# Side-chain swaps in an antibody Fv directed at CcmA

The site on cell shape determination protein CcmA, from an unclassified Rhodobacter, posed a problem of mixed chemistry. Its strands and loops placed aliphatic side chains beside acidic and basic ones, so a binder had to cover nonpolar surface while accommodating nearby charges. All structures and outcomes described here came from computational prediction rather than measurement.

Target sequence, possibly a single domain: MINVDDSFTVLGTNVTFEANIKSKSGISIIGTLQGDVDATEISASAGSHVQGDIKALIAELHGSVTGNIHAGLVRVFPTAVIDGDIHCASLSVLPGSVLNGKIIIKGDPKEPAFA

Starting Fv: VH: DVQLQESGPSLVKPSQTLSLTCSVTGDSITRNFWSWIRKFPGNRLEYMGYVDARGGTAYNPSLKSRISITRDTSKNQYYLDLNSVTTEDTATYYCANGGTYYWGQGTLVTVSA VL: DIVLTQSPATLSVTPGNSVSLSCRASQSVGLFLHWYQQKSHESPRLLIKYTSFRMSGIPSRFSGSGSGTDFTLSINSVETEDFGMYFCQQALGDLYTFGGGTKLEIK

Predicted complex (target, then binder):
């Protein structure tokens, strides 16, 4: 497990990370992550690949995810391919994206779905 | 650090095509989608459209078939063409990343005879 | 189209006082709303994304709240550098719309 405490962390191009990653801040995934990620904000670039589960308050997804997503807010951008289930309180799916899984919108208006 | 800079003419005659270039540094245009936005006199902002990481596009319906957004990934640039302009197209034109988190400095384009 | 109505159009304030700027959407946008500041001769600057998430480098005196159709940008203890235009923007779909803006000016 890799813990990151400050500012946004960038997982760069052409690198495969085999680790579970936890951060109290943001993570930008440009390359490949084989493992779970838990952060306040997760941004996955077009061309990125996440093979594992995502937990976040905010998930901005342009790349591919194989695994389940649990977040307060999820935005799926036109180039994204999601193979797994999305559990969130708020979801925006932009035209052109591909979602292969269940979408479960759950949340108490007083408690975000992430909790 | 993503930086965007608009370039192109500041004066265009009615009925001509307005053509602008956005040069992007600090990111590859293949990793995100990229937008054009304009601000009219009187401070009204209008989202014009975008080109996505694979070259797909979407446009504001108010601009109908007058708008084209294209890109050149080898130059890390994307472009705005707005056809058949009128004086009502006078505005400051901005390029921005698709999330609108980073904006260029803007370029004023005046349409007049 | 989702119409965003900002009020007031102009807000005059003495530095040191606190203000609230309103943005109302014609239909629910969930939490998909952003706030921008634009000072004279500058590009818009993103302050708050997704209703309440303050961008890095934005002073803590700025905060956002709301959901659905009713949103507020709050500025506690306004400073002289805060004067300018403020816009809300919906980000629910891929073709965004902006509010008409609120001008924050010195009283």

Residues were numbered sequentially along each chain, not by an antibody scheme. Binder residues are labeled VH or VL. Each variant was made from, and compared with, the best design so far, called the parent.

## 1. VH Thr30→Ser + VH Tyr50→Pro

VH Thr30 in CDR-H1 grazed target Ala46, and VH Tyr50 in CDR-H2 packed against target Pro78. The modeled complex suggested essentially unchanged binding, and the parent was kept.

VH Ser30 retained the marginal contact, while VH Pro50 had no steady partner. Packing was also lost between VH Asp52 and target Thr79, and between VL Asp94 and target Pro95. These contacts apparently contributed little.

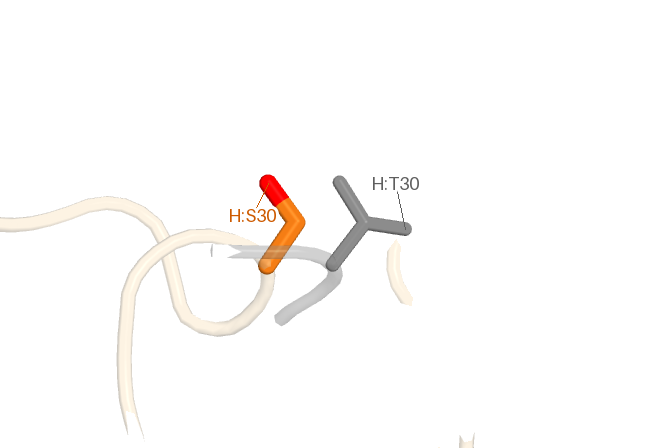
VH Thr30→Ser, with no target residue near enough to draw; close-ups show old side chains in gray, new ones in orange and target residues in blue. These views use one predicted model apiece and draw its polar contacts as dashes; the description keeps to bonds found in a majority of the models.

## 2. VL Phe32→Gly

VL Phe32 in CDR-L1 lay against target strand residues Leu73, Arg75, Ser90, Leu91 and Ser92. The prediction placed this variant below the parent, and it was dropped.

Glycine only brushed target Leu73, and the pose shifted. A few contacts formed elsewhere, but VH Arg31 lost its packing on target Ile30 and its backbone hydrogen bond to target Ala46. The ring probably both covered the strands and helped position the Fv.

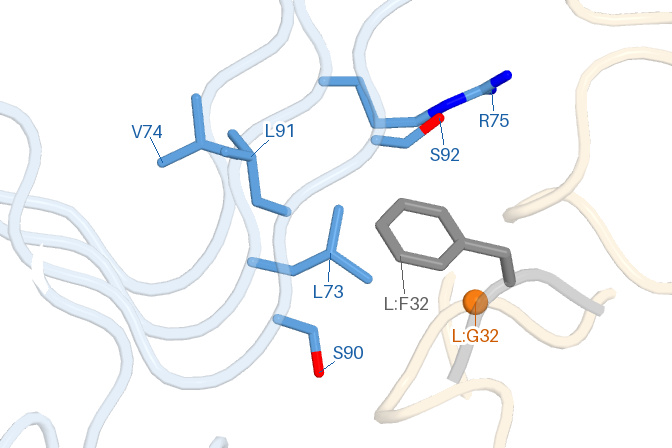
VL Phe32→Gly beside target Leu73, Arg75 and Ser90 to Ser92.

## 3. VL Phe53→Ser

The swap replaced a CDR-L2 ring that rested on target Leu57 and Ile58. No net effect on binding was predicted, so the parent stayed.

Serine kept only a glancing contact with target Ile58. Although phenylalanine suited this aliphatic patch chemically, its packing seemed dispensable in this parent.

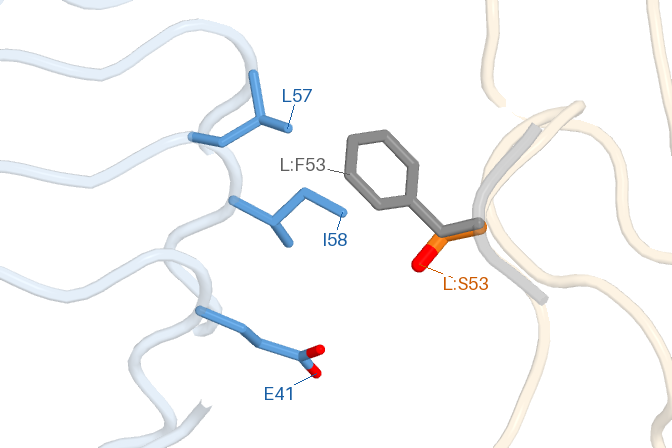
VL Phe53→Ser near target Glu41, Leu57 and Ile58.

## 4. VH Phe33→Gly + VH Asp52→Asn

VH Phe33 in CDR-H1 packed against target His62 and Phe77, and VH Asp52 in CDR-H2 against target Thr79. The computed verdict on the pair was unfavorable, and neither swap was kept.

VH Gly33 made no steady contact, VH Asn52 only skimmed target Pro78 and Thr79, and VH Tyr50 lost its packing on that proline. Removing a nonpolar side chain plausibly left these target loops poorly covered, but the two effects were not separated.

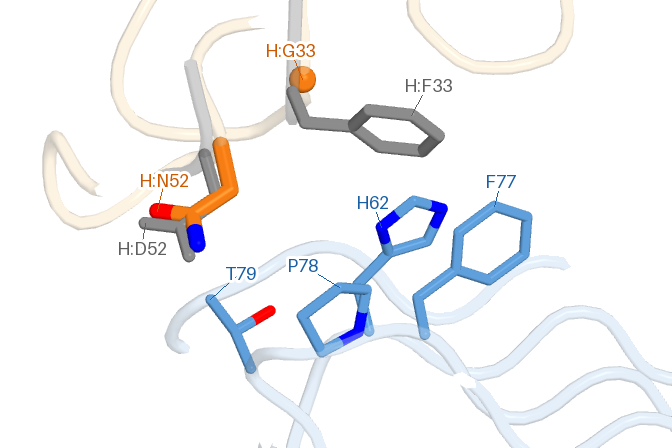
VH Phe33→Gly + VH Asp52→Asn with target His62, Phe77, Pro78 and Thr79.

## 5. VL Tyr50→Lys

VL Tyr50 in CDR-L2 packed against target Ile58, Glu60, Leu73 and Arg75 and hydrogen-bonded to the glutamate. In predicted binding, the variant fell far short of the parent and was discarded.

No reliable pose emerged, so new contacts could not be assigned. Lysine might in principle have paired with target Glu60, but it lacked a broad ring and would have brought positive charge near target Arg75. Tyrosine likely suited this mixed patch by providing both a flat surface and an uncharged polar group.

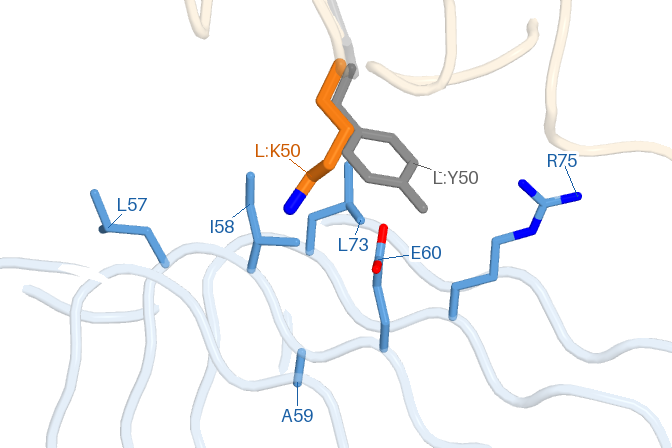
VL Tyr50→Lys laid onto the parent's pose, near target Ile58, Glu60, Leu73 and Arg75.

## 6. VL His34→Asn

VL His34 in CDR-L1 made only slight contact with target Arg75. Modeling indicated about the same binding with asparagine, and the parent was retained.

The smaller side chain had no steady target contact, suggesting that the histidine had added little to the interface.

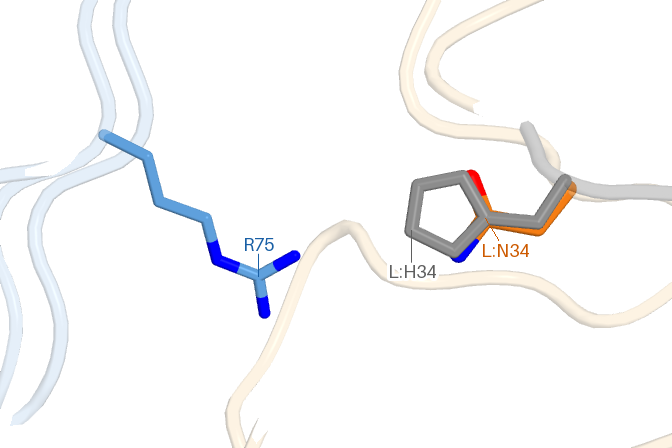
VL His34→Asn beside target Arg75.

## 7. VL Ser52→Leu

VL Ser52 in CDR-L2 had no consistent contact with the target. The leucine variant ranked above the parent in predicted binding and became the new parent.

VL Leu52 packed against target Lys110 and formed a backbone-to-backbone hydrogen bond with target Ile2. VL Ile48 gained packing on target Met1, and VL Phe53 on target Val4 and Leu73, while VH Asp52 lost target Thr79. Leucine could cover the aliphatic stem of the lysine, and it probably helped the target's N-terminal segment settle along CDR-L2.

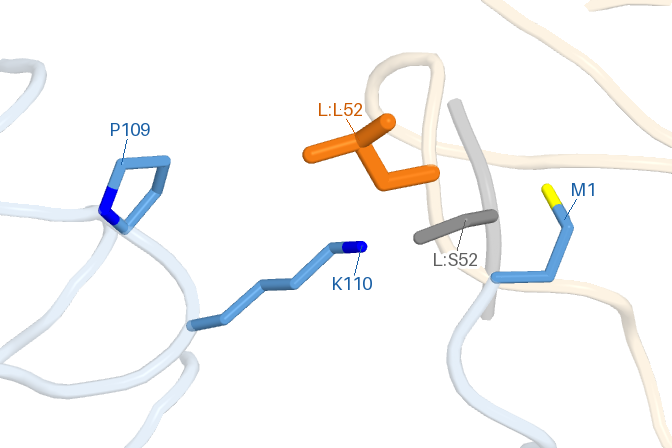
VL Ser52→Leu with target Met1, Pro109 and Lys110.

## 8. VH Tyr50→Ala + VL Arg54→Trp

In the new parent, VH Tyr50 only grazed target Pro78. VL Arg54 in CDR-L2 packed on target Met1, hydrogen-bonded to target Asn3 and paired its backbone with target Ile2 and Val4. Predicted binding was impaired, and the variant was set aside.

VH Ala50 had no steady contact. VL Trp54 preserved the backbone pairing and the methionine contact but merely packed against target Asn3, and VL Asp94 lost its packing on target Leu94. Since VH Tyr50 had been expendable in variant 1, the missing hydrogen bond was a plausible cause, though neither swap was tested alone.

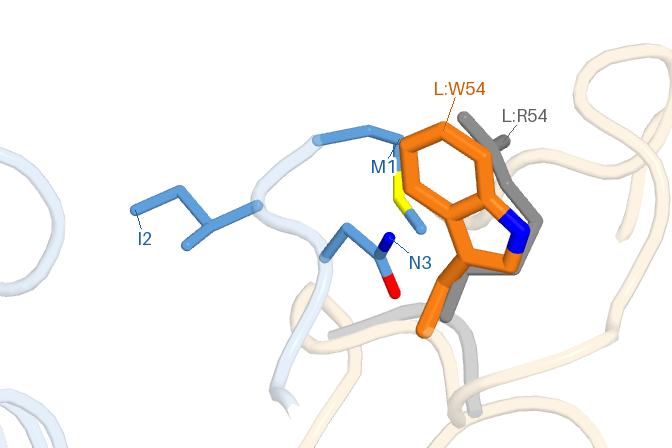
VL Arg54→Trp against target Met1, Ile2 and Asn3.

## 9. VH Arg31→Trp

VH Arg31 in CDR-H1 packed against target Ile30 and Ser45, and its backbone hydrogen-bonded to that of target Ala46. The computed verdict was neutral, leaving the parent in place.

Tryptophan reproduced all of these contacts, and VH Asn32 gained packing and a hydrogen bond with target His62. The position appeared to accept either large side chain without needing a charge.

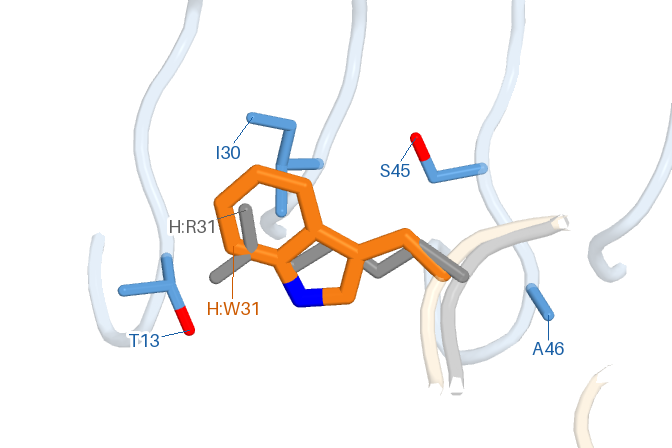
VH Arg31→Trp among target Thr13, Ile30, Ser45 and Ala46.

## 10. VH Thr30→Ser

This swap, now made alone, removed a methyl group from a residue that hardly reached target Ala46. The variant matched the parent in predicted binding and was not adopted.

Serine made the same faint contact, consistent with a position at the rim of the interface.

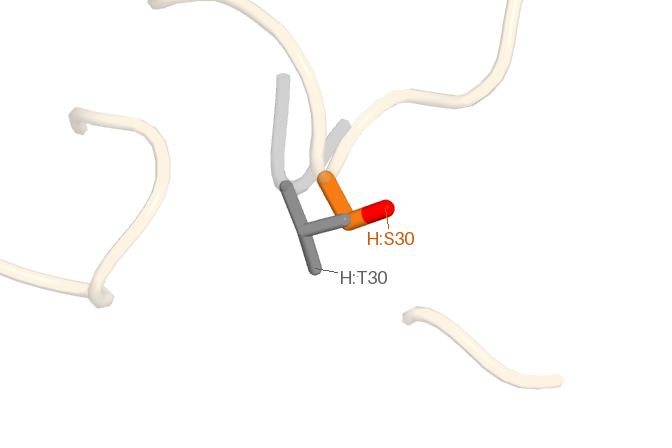
VH Thr30→Ser, with no target residue within drawing range.

## 11. VH Phe33→Leu

VH Phe33 still rested on target His62 and Phe77. The modeled complex suggested tighter binding with leucine, and this variant became the parent.

VH Leu33 packed against target Pro78 instead, and VH Asp52 regained target Thr79. A smaller, branched side chain may have let the VH loops sit closer to this target loop. Together with variant 4, the result suggested a preference for moderate nonpolar bulk.

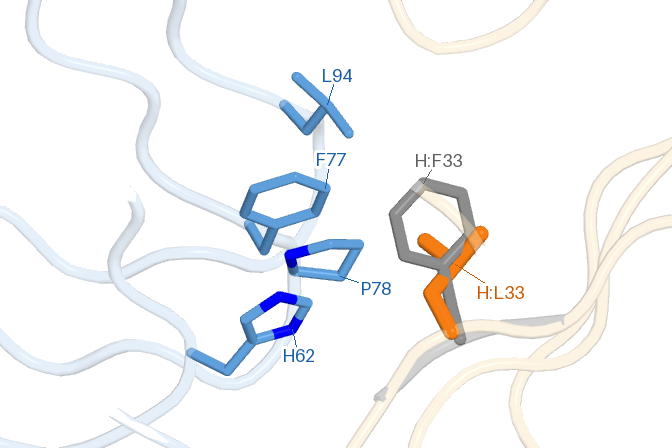
VH Phe33→Leu near target His62, Phe77, Pro78 and Leu94.

## 12. VH Arg31→Trp

The swap was repeated in the VH Leu33 parent, where arginine still engaged target Ile30, Ser45 and Ala46. The prediction put it level with the parent, which was kept.

Tryptophan again preserved the packing and the backbone hydrogen bond, and VH Leu33 additionally reached target Phe77. That extra contact evidently counted for little.

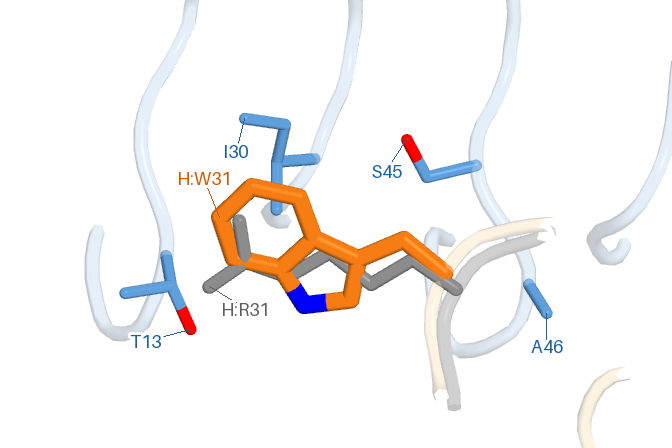
VH Arg31→Trp alongside target Thr13, Ile30, Ser45 and Ala46.

## 13. VH Arg31→Trp + VH Arg54→Asp

Two arginines were replaced: VH Arg31, which contacted target Ile30, Ser45 and Ala46, and VH Arg54 in CDR-H2, which packed on target Thr79. Binding was predicted to weaken, and the pair was not carried forward.

VH Trp31 kept the earlier contacts and added target Thr13, while VH Asp54 still packed on target Thr79. The contacts did not explain the decline. Because the tryptophan alone had been neutral, the cost presumably lay in the aspartate or in the combination.

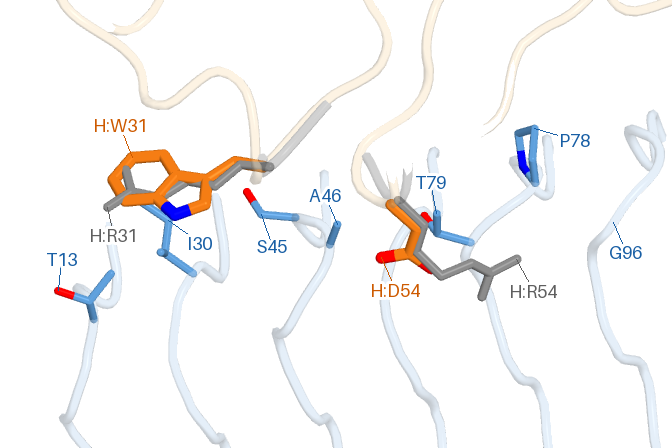
VH Arg31→Trp + VH Arg54→Asp with target Thr13, Ile30, Ser45, Ala46 and Thr79.

## 14. VH Ala53→Gly

VH Ala53 in CDR-H2 lightly touched target Ala46 and Thr79. The computed effect of removing its methyl group was neutral, and the parent remained.

Glycine grazed only the threonine, and VH Leu33 picked up target Phe77. The methyl group seemed unimportant.

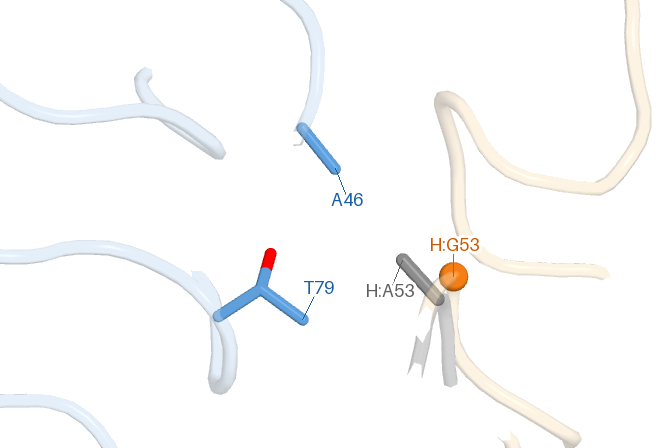
VH Ala53→Gly near target Ala46 and Thr79.

## 15. VH Thr30→Val

This swap exchanged a hydroxyl for a methyl group on a residue in marginal contact with target Ala46. The variant equaled the parent in predicted binding and was not retained.

Valine touched the target no more than threonine or serine had, so polarity here appeared to matter little.

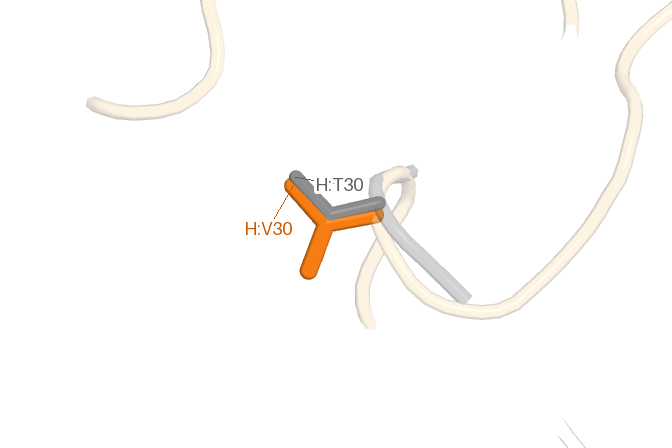
VH Thr30→Val, with no target residue close enough to appear.

## 16. VH Arg54→Asp + VL Tyr96→Phe

VH Arg54 packed on target Thr79, and VL Tyr96 in CDR-L3 packed against and hydrogen-bonded to target Arg75. Modeling pointed to stronger binding, and both swaps entered the parent.

VH Asp54 stayed on target Thr79, while VL Phe96 packed against target Leu94. Target Arg75 lost its hydrogen bonds to VL Tyr96 and the VL Gly93 backbone but gained one to VL Tyr50. VL Leu92 added packing on target Ser92, and VL Asp94 lost target Leu94.

Removing the hydroxyl may have favored a nonpolar contact while freeing the target arginine for another partner. Variant 13 hinted that the aspartate was not the source of the gain, but neither swap was isolated.

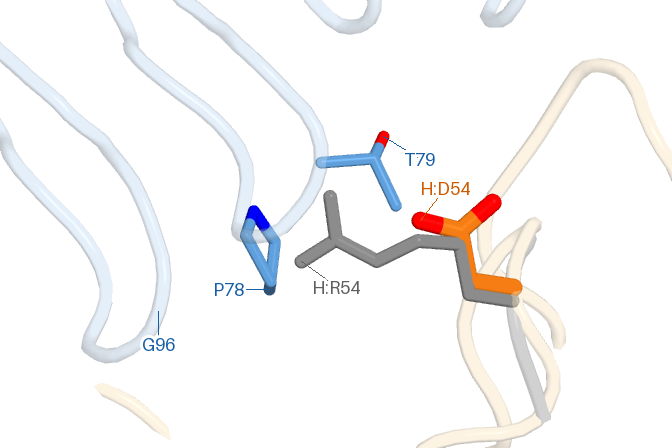
VH Arg54→Asp beside target Pro78, Thr79 and Gly96.

## 17. VH Gly98→Glu

VH Gly98 in CDR-H3 lay at the edge of contact with target Arg75 and Phe77. The prediction ranked the glutamate variant about even with the parent, which was kept.

VH Glu98 formed a salt bridge with target Arg75, and VH Leu33 gained packing on target Phe77. The cost of stripping water from the charged groups may have offset their attraction.

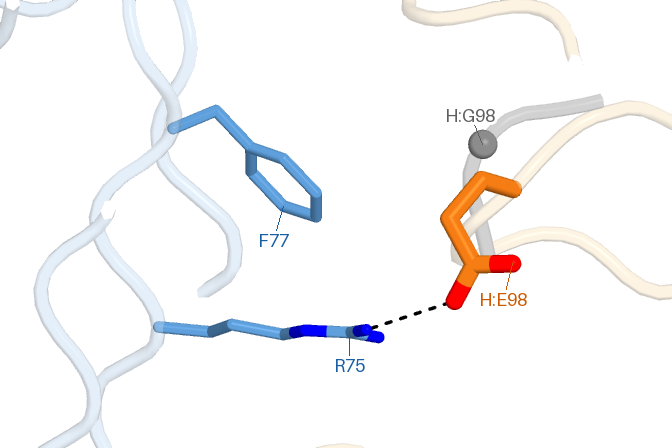
VH Gly98→Glu with target Arg75 and Phe77.

## The final design and what the site favored

The best design was variant 16, carrying VL Ser52→Leu + VH Phe33→Leu + VH Arg54→Asp + VL Tyr96→Phe. Its predicted binding was far better than that of the starting Fv, and its interface was modeled with confidence.

Final Fv: VH: DVQLQESGPSLVKPSQTLSLTCSVTGDSITRNLWSWIRKFPGNRLEYMGYVDADGGTAYNPSLKSRISITRDTSKNQYYLDLNSVTTEDTATYYCANGGTYYWGQGTLVTVSA VL: DIVLTQSPATLSVTPGNSVSLSCRASQSVGLFLHWYQQKSHESPRLLIKYTLFRMSGIPSRFSGSGSGTDFTLSINSVETEDFGMYFCQQALGDLFTFGGGTKLEIK

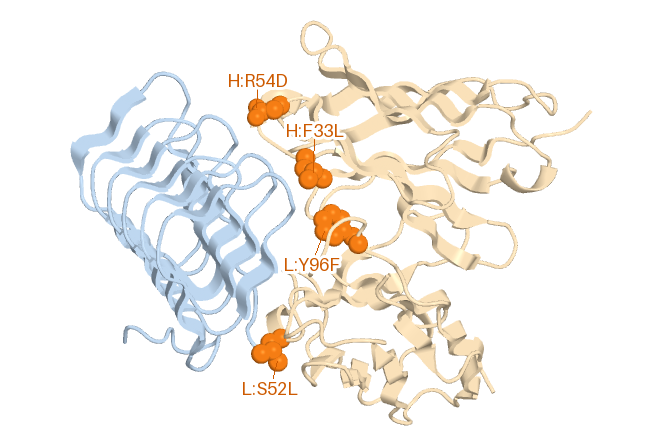
The final complex, with the target in pale blue, the binder in pale orange and side chains that differ from the start as orange spheres.

The predictions favored two aromatic anchors on the target strands: VL Phe32 across target Leu73, Arg75 and Ser90 to Ser92, and VL Tyr50, hydrogen-bonded to target Glu60 and Arg75. They also favored aliphatic side chains at VL Leu52, against target Lys110, and VH Leu33, against target Pro78. CDR-L2 paired with the target's N-terminal backbone, where VL Arg54 supplied a possibly useful hydrogen bond to target Asn3. VL Phe96 on target Leu94 was favored in combination with VH Asp54.

The models argued against glycine in place of VL Phe32 and especially against lysine in place of VL Tyr50. Less certainly, they disfavored stripping the side chain from VH position 33 or putting tryptophan at VL position 54. Single swaps at VH positions 30, 31 and 53 and VL position 34 changed little, and an added salt bridge to target Arg75 brought no predicted gain. Overall, the predictions favored keeping the aromatic anchors and fitting nonpolar side chains to the surrounding target loops.